# Nanobody mutations at a helix-and-loop site on 2-C-methyl-D-erythritol 2,4-cyclodiphosphate synthase

This site on 2-C-methyl-D-erythritol 2,4-cyclodiphosphate synthase from Sodalis glossinidius mixes small nonpolar patches with charged side chains, amides and exposed loop backbone. A binder must cover the nonpolar surface while replacing the hydrogen bonds that nearby polar groups would otherwise make with water.

Target sequence: MRIGHGFDVHKFGGEGPLIIGGVRIPYPQGLLAHSDGDVALHTATDALLGAAALGDIGKLFPDTDSAFKGADSRALLREAWRRIAAKGYRLGNLDITLIAQVPKMALHIPQMRVNIAEDLGCHMDDVNVKATTTEQLGFTGRGEGIACEAVALLVRTS

Starting nanobody sequence: QVQLQESGGGLVQPGGSLRLSCAASGFTLYDNQMSWVRQAPGEGREWVSSIARYRDRTYYADSVKGRFTIARDNVKNTLYLLMDSLKSDDTAVYYCARYDSKSTEPYGSWGQGTQVTVSS

Predicted starting complex, target first:
Amino acid sequence: MRIGHGFDVHKFGGEGPLIIGGVRIPYPQGLLAHSDGDVALHTATDALLGAAALGDIGKLFPDTDSAFKGADSRALLREAWRRIAAKGYRLGNLDITLIAQVPKMALHIPQMRVNIAEDLGCHMDDVNVKATTTEQLGFTGRGEGIACEAVALLVRTS
Amino acid sequence: QVQLQESGGGLVQPGGSLRLSCAASGFTLYDNQMSWVRQAPGEGREWVSSIARYRDRTYYADSVKGRFTIARDNVKNTLYLLMDSLKSDDTAVYYCARYDSKSTEPYGSWGQGTQVTVSS
């Protein structure tokens, strides 16, 4: 068994759209990033890559590599998974924690789990997404951005 | 134009069964992820089930797993929710929805809903 952890933070900015876990969520701003700003998928990708010892999302998908230019975060997740599976791993489980004061995410969480399960080719029960606030403390509490943590477990396929 | 029309709701006793239908026009069910979402009186909306596009991969909320079955008939372009072992907690308006990843509307475009009432 192998464990990986991801941590990422994105600042609110621009006119959006806000995309989290592959879901477009109503909000006046998006998250600033080179990609679509999907902090949940970036963090999950980092956890999976970490569990496989393949570095991080920036190493695998440099913004200077034209092969991945314009790819959305779901496409990057699927490609990372393809490489991980090719090394002989299957998913044990994936647990994602979104840390945000705003917006409310609870209604959107099941679709995030569906999107990720589709991209990883796994049961929805192997993917969890949860959201919490920081009780109005710090940059997340002030509504300045969203932080995300993820933990992934990989298992050898044989 | 996209249209979704739910039907098949009604009053049923606990332990009973219902089949909900959602007739779709303006798009093909095969090419689209479809969902059932419900809303109980005075409550927020609750996701119930989804079925993937192109494939019959199905997903269920824990509260309905083992009791409800989502299905589609691509010839009739109709989505179904087969509900067994109904409980009073299942009382809600049930909506079918076509997922649109470019929309901020949760679970996409929605129908008008059909009322399911489970009364003891």
């Amino acid at each position: 068994m192998r464990i990986g952890h991801g941590f990422d933070v994105h600042k609110f900015g621009g006119e959006g759209p806000l995309i989290i876990g592959g879901v477009r969520i109503p909000y006046p701003q998006g998250l600033l990033a080179h990609s679509d700003g999907d902090v949940a998928l970036h963090t999950a990708t980092d956890a999976l890559l970490g569990a496989a010892a393949l570095g991080d999302i920036g190493k695998l998908f440099p913004d200077t590599d034209s092969a991945f230019k314009g790819a959305d975060s779901r496409a990057l997740l699927r490609e990372a998974w393809r490489r991980i599976a090719a090394k002989g791993y299957r998913l044990g489980n994936l647990d994602i924690t979104l840390i945000a004061q705003v917006p409310k995410m609870a209604l959107h969480i099941p679709q995030m789990r569906v999107n990720i399960a589709e991209d990883l080719g796994c049961h929805m029960d192997d993917v969890n997404v949860k959201a919490t606030t920081t009780e109005q403390l710090g940059f997340t509490g002030r509504g300045e951005g969203i932080a995300c943590e993820a933990v992934a477990l990989l298992v050898r396929t044989s | 134009q996209v249209q979704l029309q739910e039907s098949g709701g009604g009053l049923v006793q606990p332990g009973g069964s219902l089949r909900l239908s959602c007739a779709a026009s303006g798009f093909t069910l095969y090419d689209n992820q479809m969902s059932w979402v419900r809303q109980a009186p005075g409550e927020g909306r609750e996701w119930v089930s989804s079925i993937a596009r192109y494939r019959d991969r199905t997903y269920y909320a824990d509260s309905v797993k083992g009791r409800f079955t989502i299905a589609r008939d691509n010839v009739k372009n109709t989505l179904y929710l087969l509900m067994d072992s109904l409980k009073s907690d299942d009382t809600a308006v049930y909506y079918c929805a076509r997922y649109d990843s470019k929309s901020t509307e949760p679970y996409g475009s929605w129908g008008q809903g059909t009322q399911v009432t489970v009364s003891s």

All structures and outcomes here come from computation, and although plausible, they remain untested by experiment. Numbering is sequential along each chain rather than by an antibody scheme, and residues belong to the nanobody unless assigned to the target.

In the starting complex, Gln33 in the first binding loop, CDR1, hydrogen-bonds to target Gln111. In CDR2, Arg55 and Arg57 form salt bridges with target Glu118. Tyr59 and framework Trp47 cover a helical patch comprising target Pro110, Val114 and Met124, while framework Lys65 pairs with target Asp125. CDR3 spans the target's Gly22 to Pro26 loop and its Leu107 to Gln111 segment. Each design is made from and compared with the parent, meaning the best design so far.

## Design 1: Y30G, Y54R, K102D, T104V

With Y30G, Y54R, K102D and T104V, predicted binding is much weaker. Position 30 has no steady contact before or after, and Arg54 only grazes target Glu118. Asp102 gains a salt bridge to target Arg24, but Val104 loses the threonine's packing on target Ile25 and Pro26, and the Arg55 salt bridge disappears. The new charge pair apparently cannot offset the losses.

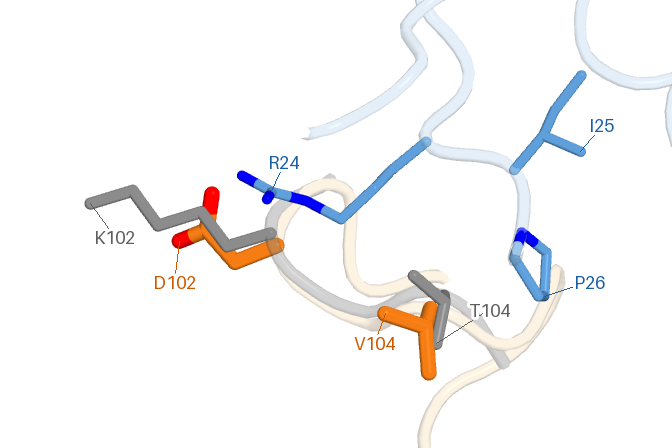
T104V and K102D beside target Arg24, Ile25 and Pro26, with old side chains gray, new ones orange and target residues blue. These views use one predicted model apiece and draw its polar contacts as dashes; the description keeps to bonds found in a majority of the models.

## Design 2: A52Y, Y99N, P106F, Y107T

The combination of A52Y, Y99N, P106F and Y107T ranks far worse. In the parent, Tyr99 hydrogen-bonds to the backbone of target Gly22, while Pro106 and Tyr107 rest on target Leu107. The mutant cannot be placed reliably, so lost aromatic packing and crowding at position 52 are only possible causes.

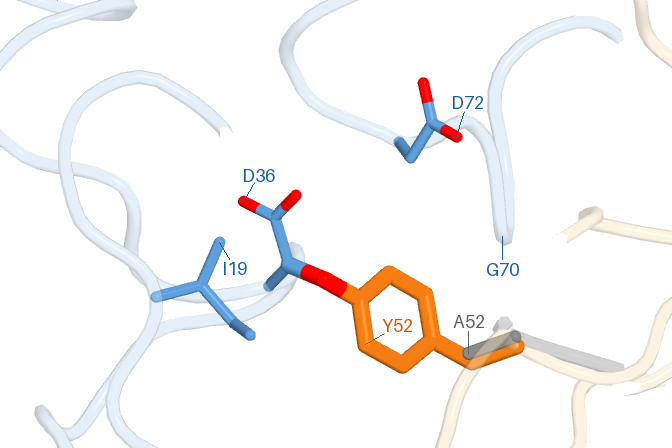
A52Y, with the parent superimposed, and target Ile19, Asp36, Gly70 and Asp72.

## Design 3: R57F, S101Y, S103A, E105G

Together, R57F, S101Y, S103A and E105G are predicted to boost binding, and this design becomes the parent. Phe57 trades the salt bridge to target Glu118 for packing on target Gly121. Tyr101 reaches further than serine, lying against target Ile19 and Asp72 and hydrogen-bonding to target Asp36. Gly105 gains a backbone-to-backbone hydrogen bond with target Arg24, which position 103 still only brushes.

The nanobody also shifts: Arg55 loses its salt bridge, and Gln33 gains hydrogen bonds to target Asn115 and Glu118. A neutral partner thus seems adequate for that glutamate, although no single mutation can be credited.

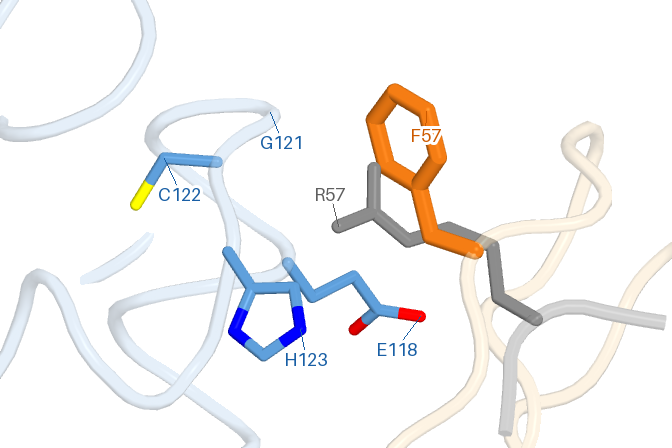
R57F beside target Glu118, Gly121, Cys122 and His123.

## Design 4: F57R, K102E

F57R with K102E is predicted to diminish binding sharply. The parent's Phe57 covers target Gly121, and its Lys102 bonds through the backbone to target Arg24. Glutamate might be expected to suit a nearby arginine, but no dependable pose emerges, leaving the loss unexplained by contacts.

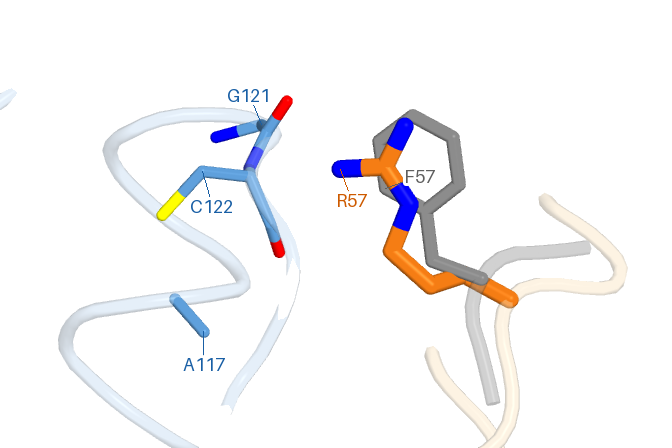
F57R with target Ala117, Gly121 and Cys122.

## Design 5: F57M

With F57M alone, predicted binding is stronger, and the mutation is carried forward. Phenylalanine packs only on target Gly121, whereas methionine also reaches target Cys122. Its flexible, unbranched side chain probably follows this loop more closely than a rigid ring can.

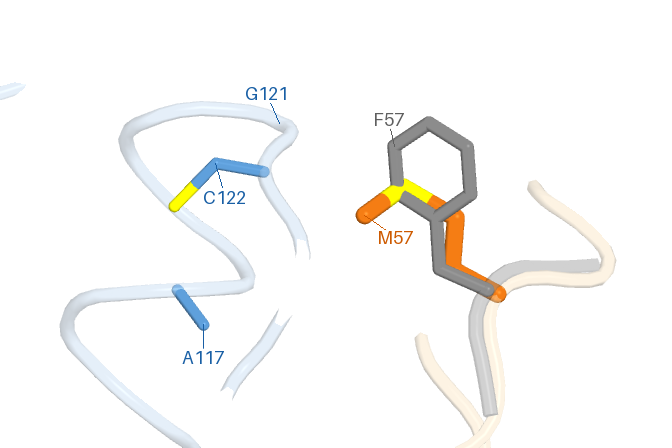
F57M beside target Ala117, Gly121 and Cys122.

## Design 6: D56G, M57F, T104V, P106G

D56G, M57F, T104V and P106G leave predicted binding about the same, so the parent stays. Position 56 remains without a steady contact, and Phe57 merely grazes target Gly121. Val104 preserves the packing on target Arg24 and Pro26, while Gly106 gives up the proline's packing on target Val23 and Gln111. Arg53 gains a salt bridge to target Glu118. Gains and losses may be cancelling.

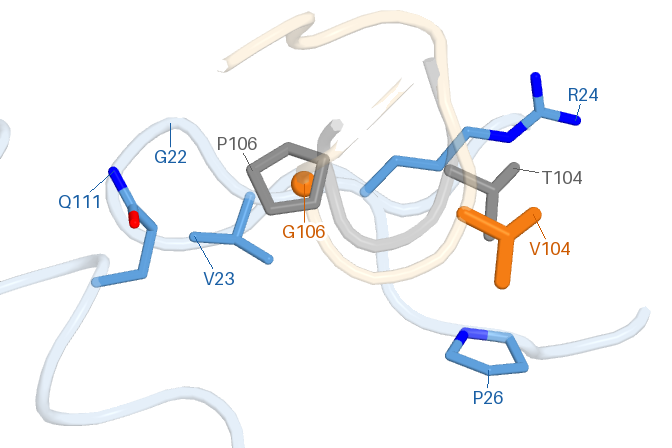
P106G and T104V with target Val23, Arg24, Pro26 and Gln111.

## Design 7: R53E, R55L, Y99S, Y101I

The design carrying R53E, R55L, Y99S and Y101I ranks far worse and has no trustworthy pose. R53E could relieve repulsion from target Arg78, and Arg55 has little contact to lose. However, serine and isoleucine are unlikely to reproduce the hydrogen bonds from Tyr99 to target Gly22 and Arg74, or from Tyr101 to target Asp36.

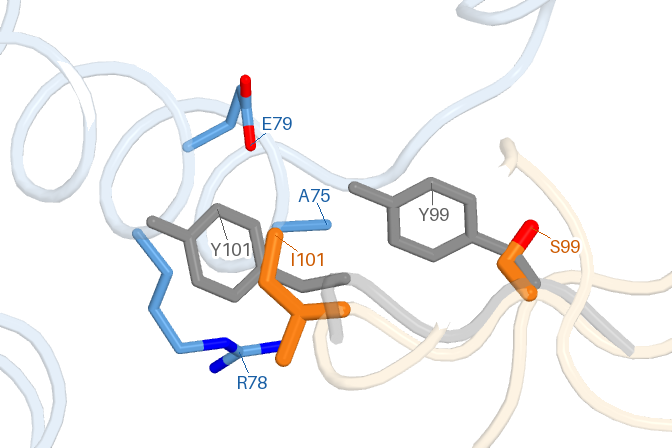
Y101I and Y99S, with the parent superimposed, and target Ala75, Arg78 and Glu79.

## Design 8: S35N, S50F, R55L, G105Y

After S35N, S50F, R55L and G105Y, predicted binding is far weaker. In the parent, Ser35 lies near target Gln111, Ser50 sits against target Val114, and Gly105 meets the backbone of target Arg24. Enlarging these small residues may prevent close approach, though the mutant's placement is too uncertain to confirm this.

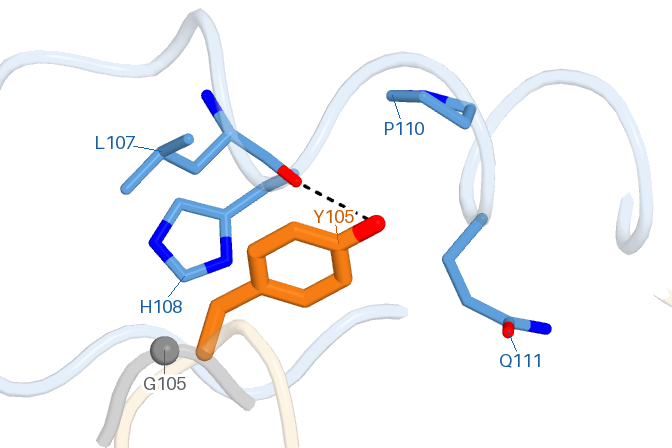
G105Y, with the parent superimposed, and target Leu107, His108, Pro110 and Gln111.

## Design 9: T104V

T104V by itself ranks about level with the parent and is not kept. Valine resembles threonine in shape and likewise packs on target Arg24 and Pro26, suggesting that the hydroxyl matters little. Ser50 and Tyr99 lose some contacts and Tyr101 gains packing, with no evident net effect.

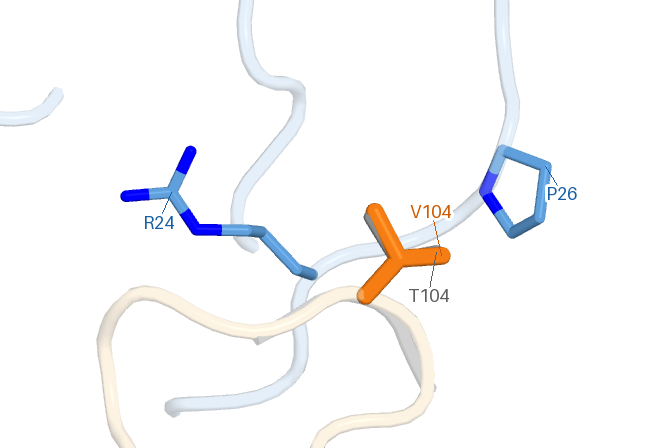
T104V beside target Arg24 and Pro26.

## Design 10: A52Y, Y59L, Y99Q, T104L

Combining A52Y, Y59L, Y99Q and T104L is predicted to diminish binding greatly, and the complex is poorly defined. The parent's Ala52 fits against target Glu118, where tyrosine may lack room. Leucine may also fail to match the reach of Tyr59 across target Val114, Ala117 and Met124. Neither effect can be separated from the CDR3 mutations.

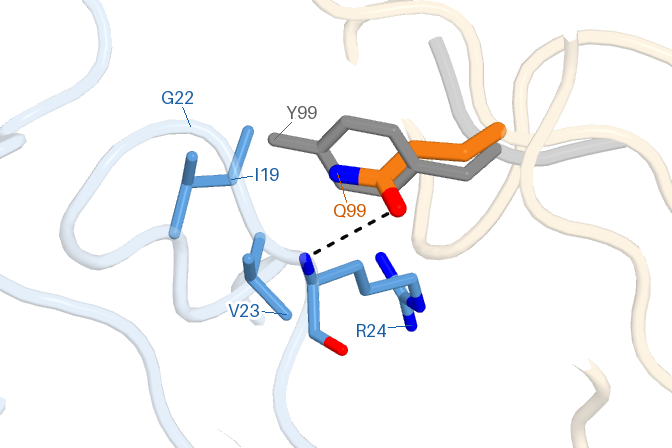
Y99Q, with the parent superimposed, and target Ile19, Gly22, Val23 and Arg24.

## Design 11: R53N, Y99D, A103S, T104W

R53N, Y99D, A103S and T104W give a design that ranks far worse, with no reliable binding geometry. Aspartate at position 99 could in principle attract target Arg74, but it lacks the length and ring with which tyrosine also reaches target Gly22 and Asn115. Tryptophan's bulk beside target Pro26 is another possible cost.

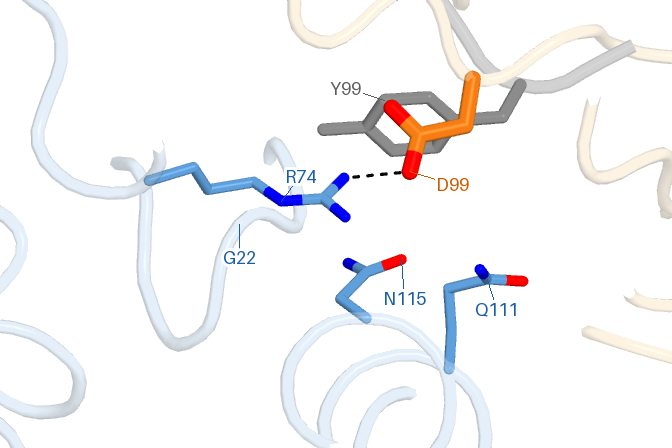
Y99D with target Gly22, Arg74, Gln111 and Asn115.

## Design 12: Y101H

Y101H makes predicted binding weaker. Histidine only brushes target Arg24, losing the tyrosine's packing on target Ile19 and Asp72 and its hydrogen bonds to target Asp36 and Arg24. Tyr99 also loses its bond to target Arg74. The smaller, more polar ring probably fills this part of the site less well.

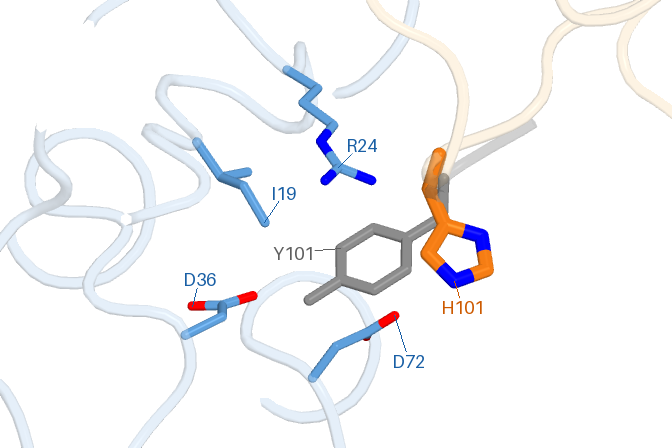
Y101H with target Ile19, Arg24, Asp36 and Asp72.

## Design 13: Y59E, Y99E

With Y59E and Y99E, predicted binding is much weaker, and the nanobody's position becomes uncertain. Both mutations replace a packed ring with a charge that is costly to bury. In the parent's pose, Glu59 would face nonpolar target Val114 and Met124, close to acidic target Glu118, which is a likely mismatch.

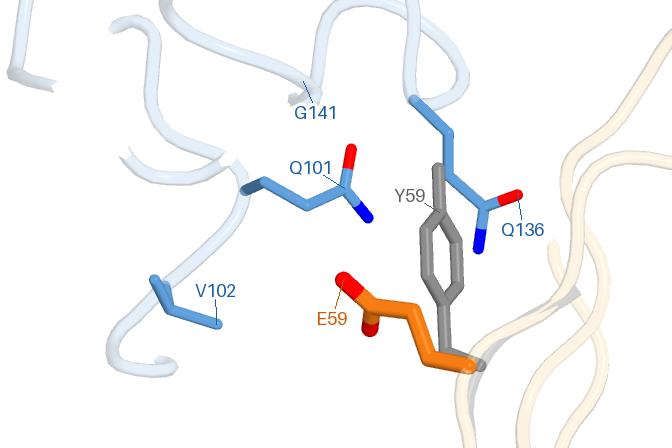
Y59E, with the parent superimposed, and target Gln101, Val102, Gln136 and Gly141.

## Design 14: Q33K

The single mutation Q33K ranks far worse and yields no credible pose. Gln33 hydrogen-bonds to target Gln111, Asn115 and Glu118 along one helix face, and packs on target Val114. Its amide can both donate and accept hydrogen bonds. Lysine is longer and only donates, so it probably cannot sustain this network despite complementing the glutamate's charge.

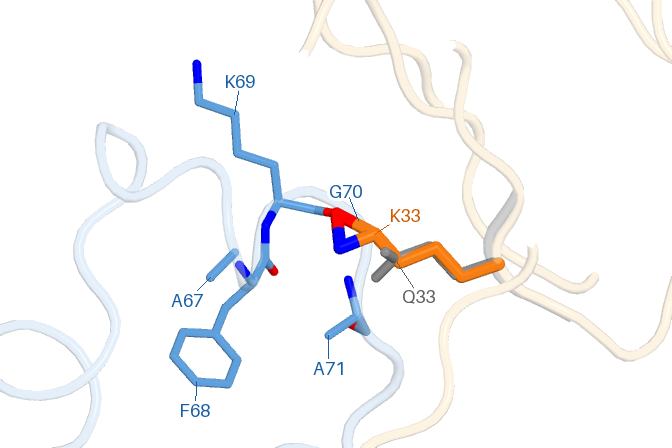
Q33K, with the parent superimposed, and target Ala67 through Ala71.

## Design 15: T104V, P106G

Pairing T104V with P106G is predicted to boost binding, and both pass into the new parent. Val104 keeps the packing on target Arg24 and Pro26, while Gly106 makes less contact than proline. Tyr99 gains packing on target Gly22, and Tyr101 retains only its packing on target Ile19.

Because T104V alone is neutral, the gain points to P106G, at least alongside valine. The contacts do not readily explain it, though glycine may let CDR3 relax. Design 6 contains the same pair, so its D56G and M57F presumably offset the benefit.

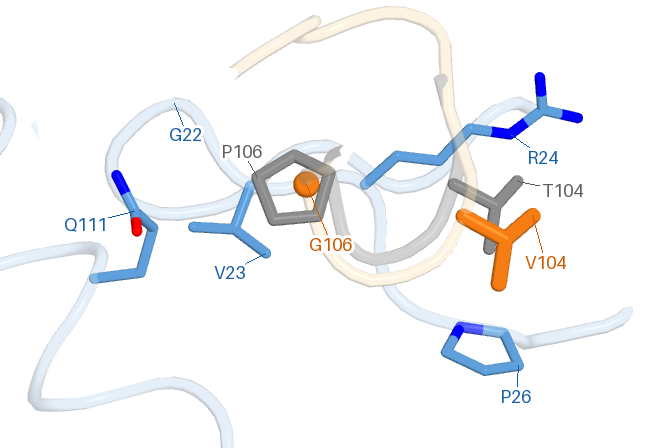
P106G and T104V with target Gly22, Val23, Arg24, Pro26 and Gln111.

## Design 16: M57R, Y101D, A103S, G105E

M57R, Y101D, A103S and G105E make predicted binding far weaker. Arg57 loses the packing on target Cys122, and Asp101 that on target Ile19. Glu105 keeps the backbone bond to target Arg24 and adds packing on target Pro26 and His108. However, Gln33 disengages from target Val114, Asn115 and Glu118, which may outweigh those additions.

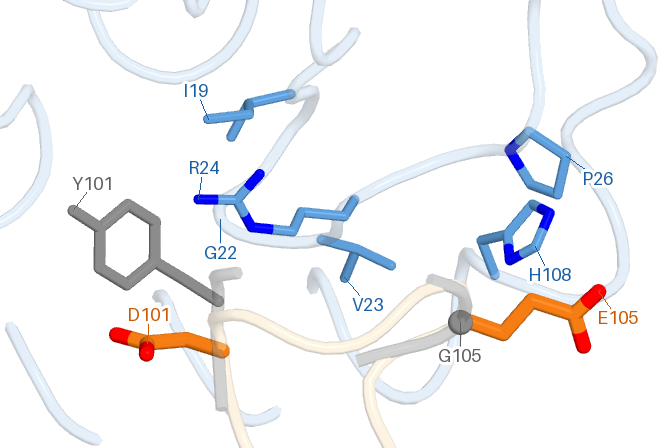
G105E and Y101D with target Ile19, Arg24, Pro26 and His108.

## Design 17: A52G, Y101S, A103S, G105E

With A52G, Y101S, A103S and G105E, the design ranks far worse. Gly52 scarcely reaches target Glu118, and Ser101 leaves target Ile19 uncovered. Glu105 gains and Gln33 loses the same contacts as in design 16, although Met57 is retained. This suggests that the CDR3 mutations alter how CDR1 sits on the target helix.

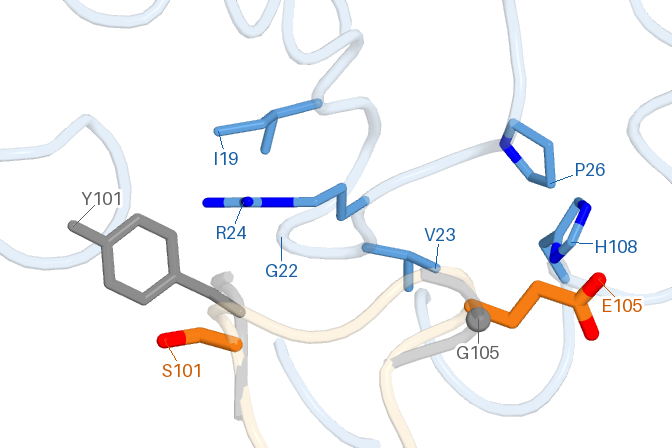
G105E and Y101S with target Ile19, Arg24, Pro26 and His108.

## The resulting design and the target's preferences

Design 15 is the best overall and ranks far better than the start, from which it differs by R57M, S101Y, S103A, T104V, E105G and P106G. Its interface is predicted with confidence.

Final sequence: QVQLQESGGGLVQPGGSLRLSCAASGFTLYDNQMSWVRQAPGEGREWVSSIARYRDMTYYADSVKGRFTIARDNVKNTLYLLMDSLKSDDTAVYYCARYDYKAVGGYGSWGQGTQVTVSS

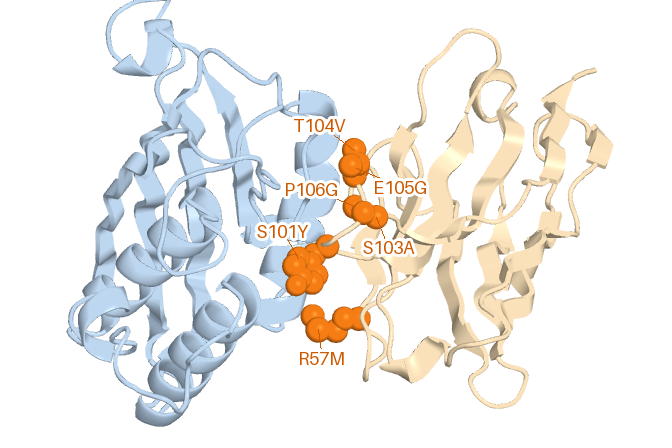
The whole final complex, with the target pale blue, the nanobody pale orange and side chains that differ from the start as orange spheres.

Along the target helix, the predictions favor a neutral amide at position 33 to bond with target Gln111, Asn115 and Glu118. Aromatic Trp47 and Tyr59 cover the patch around target Val114 and Met124, small residues occupy positions 50 and 52, and Lys65 pairs with target Asp125. Beside target Gly121 and Cys122, flexible methionine is preferred to phenylalanine at position 57.

In CDR3, the predictions favor Tyr101 against target Ile19, threonine or valine at 104, and glycines at 105 and 106 near target Arg24. Tyr107 meets target Gln111, and Tyr99 links the target's loop and helix. Every design that replaces Tyr99 ranks far worse, although it, like positions 50, 52, 59 and 105, is never mutated alone.

The predictions argue against lysine at 33, smaller or acidic replacements for the interface tyrosines, and bulk where small residues approach the target closely. Matching a nearby target charge does not appear to compensate for lost packing or hydrogen bonds.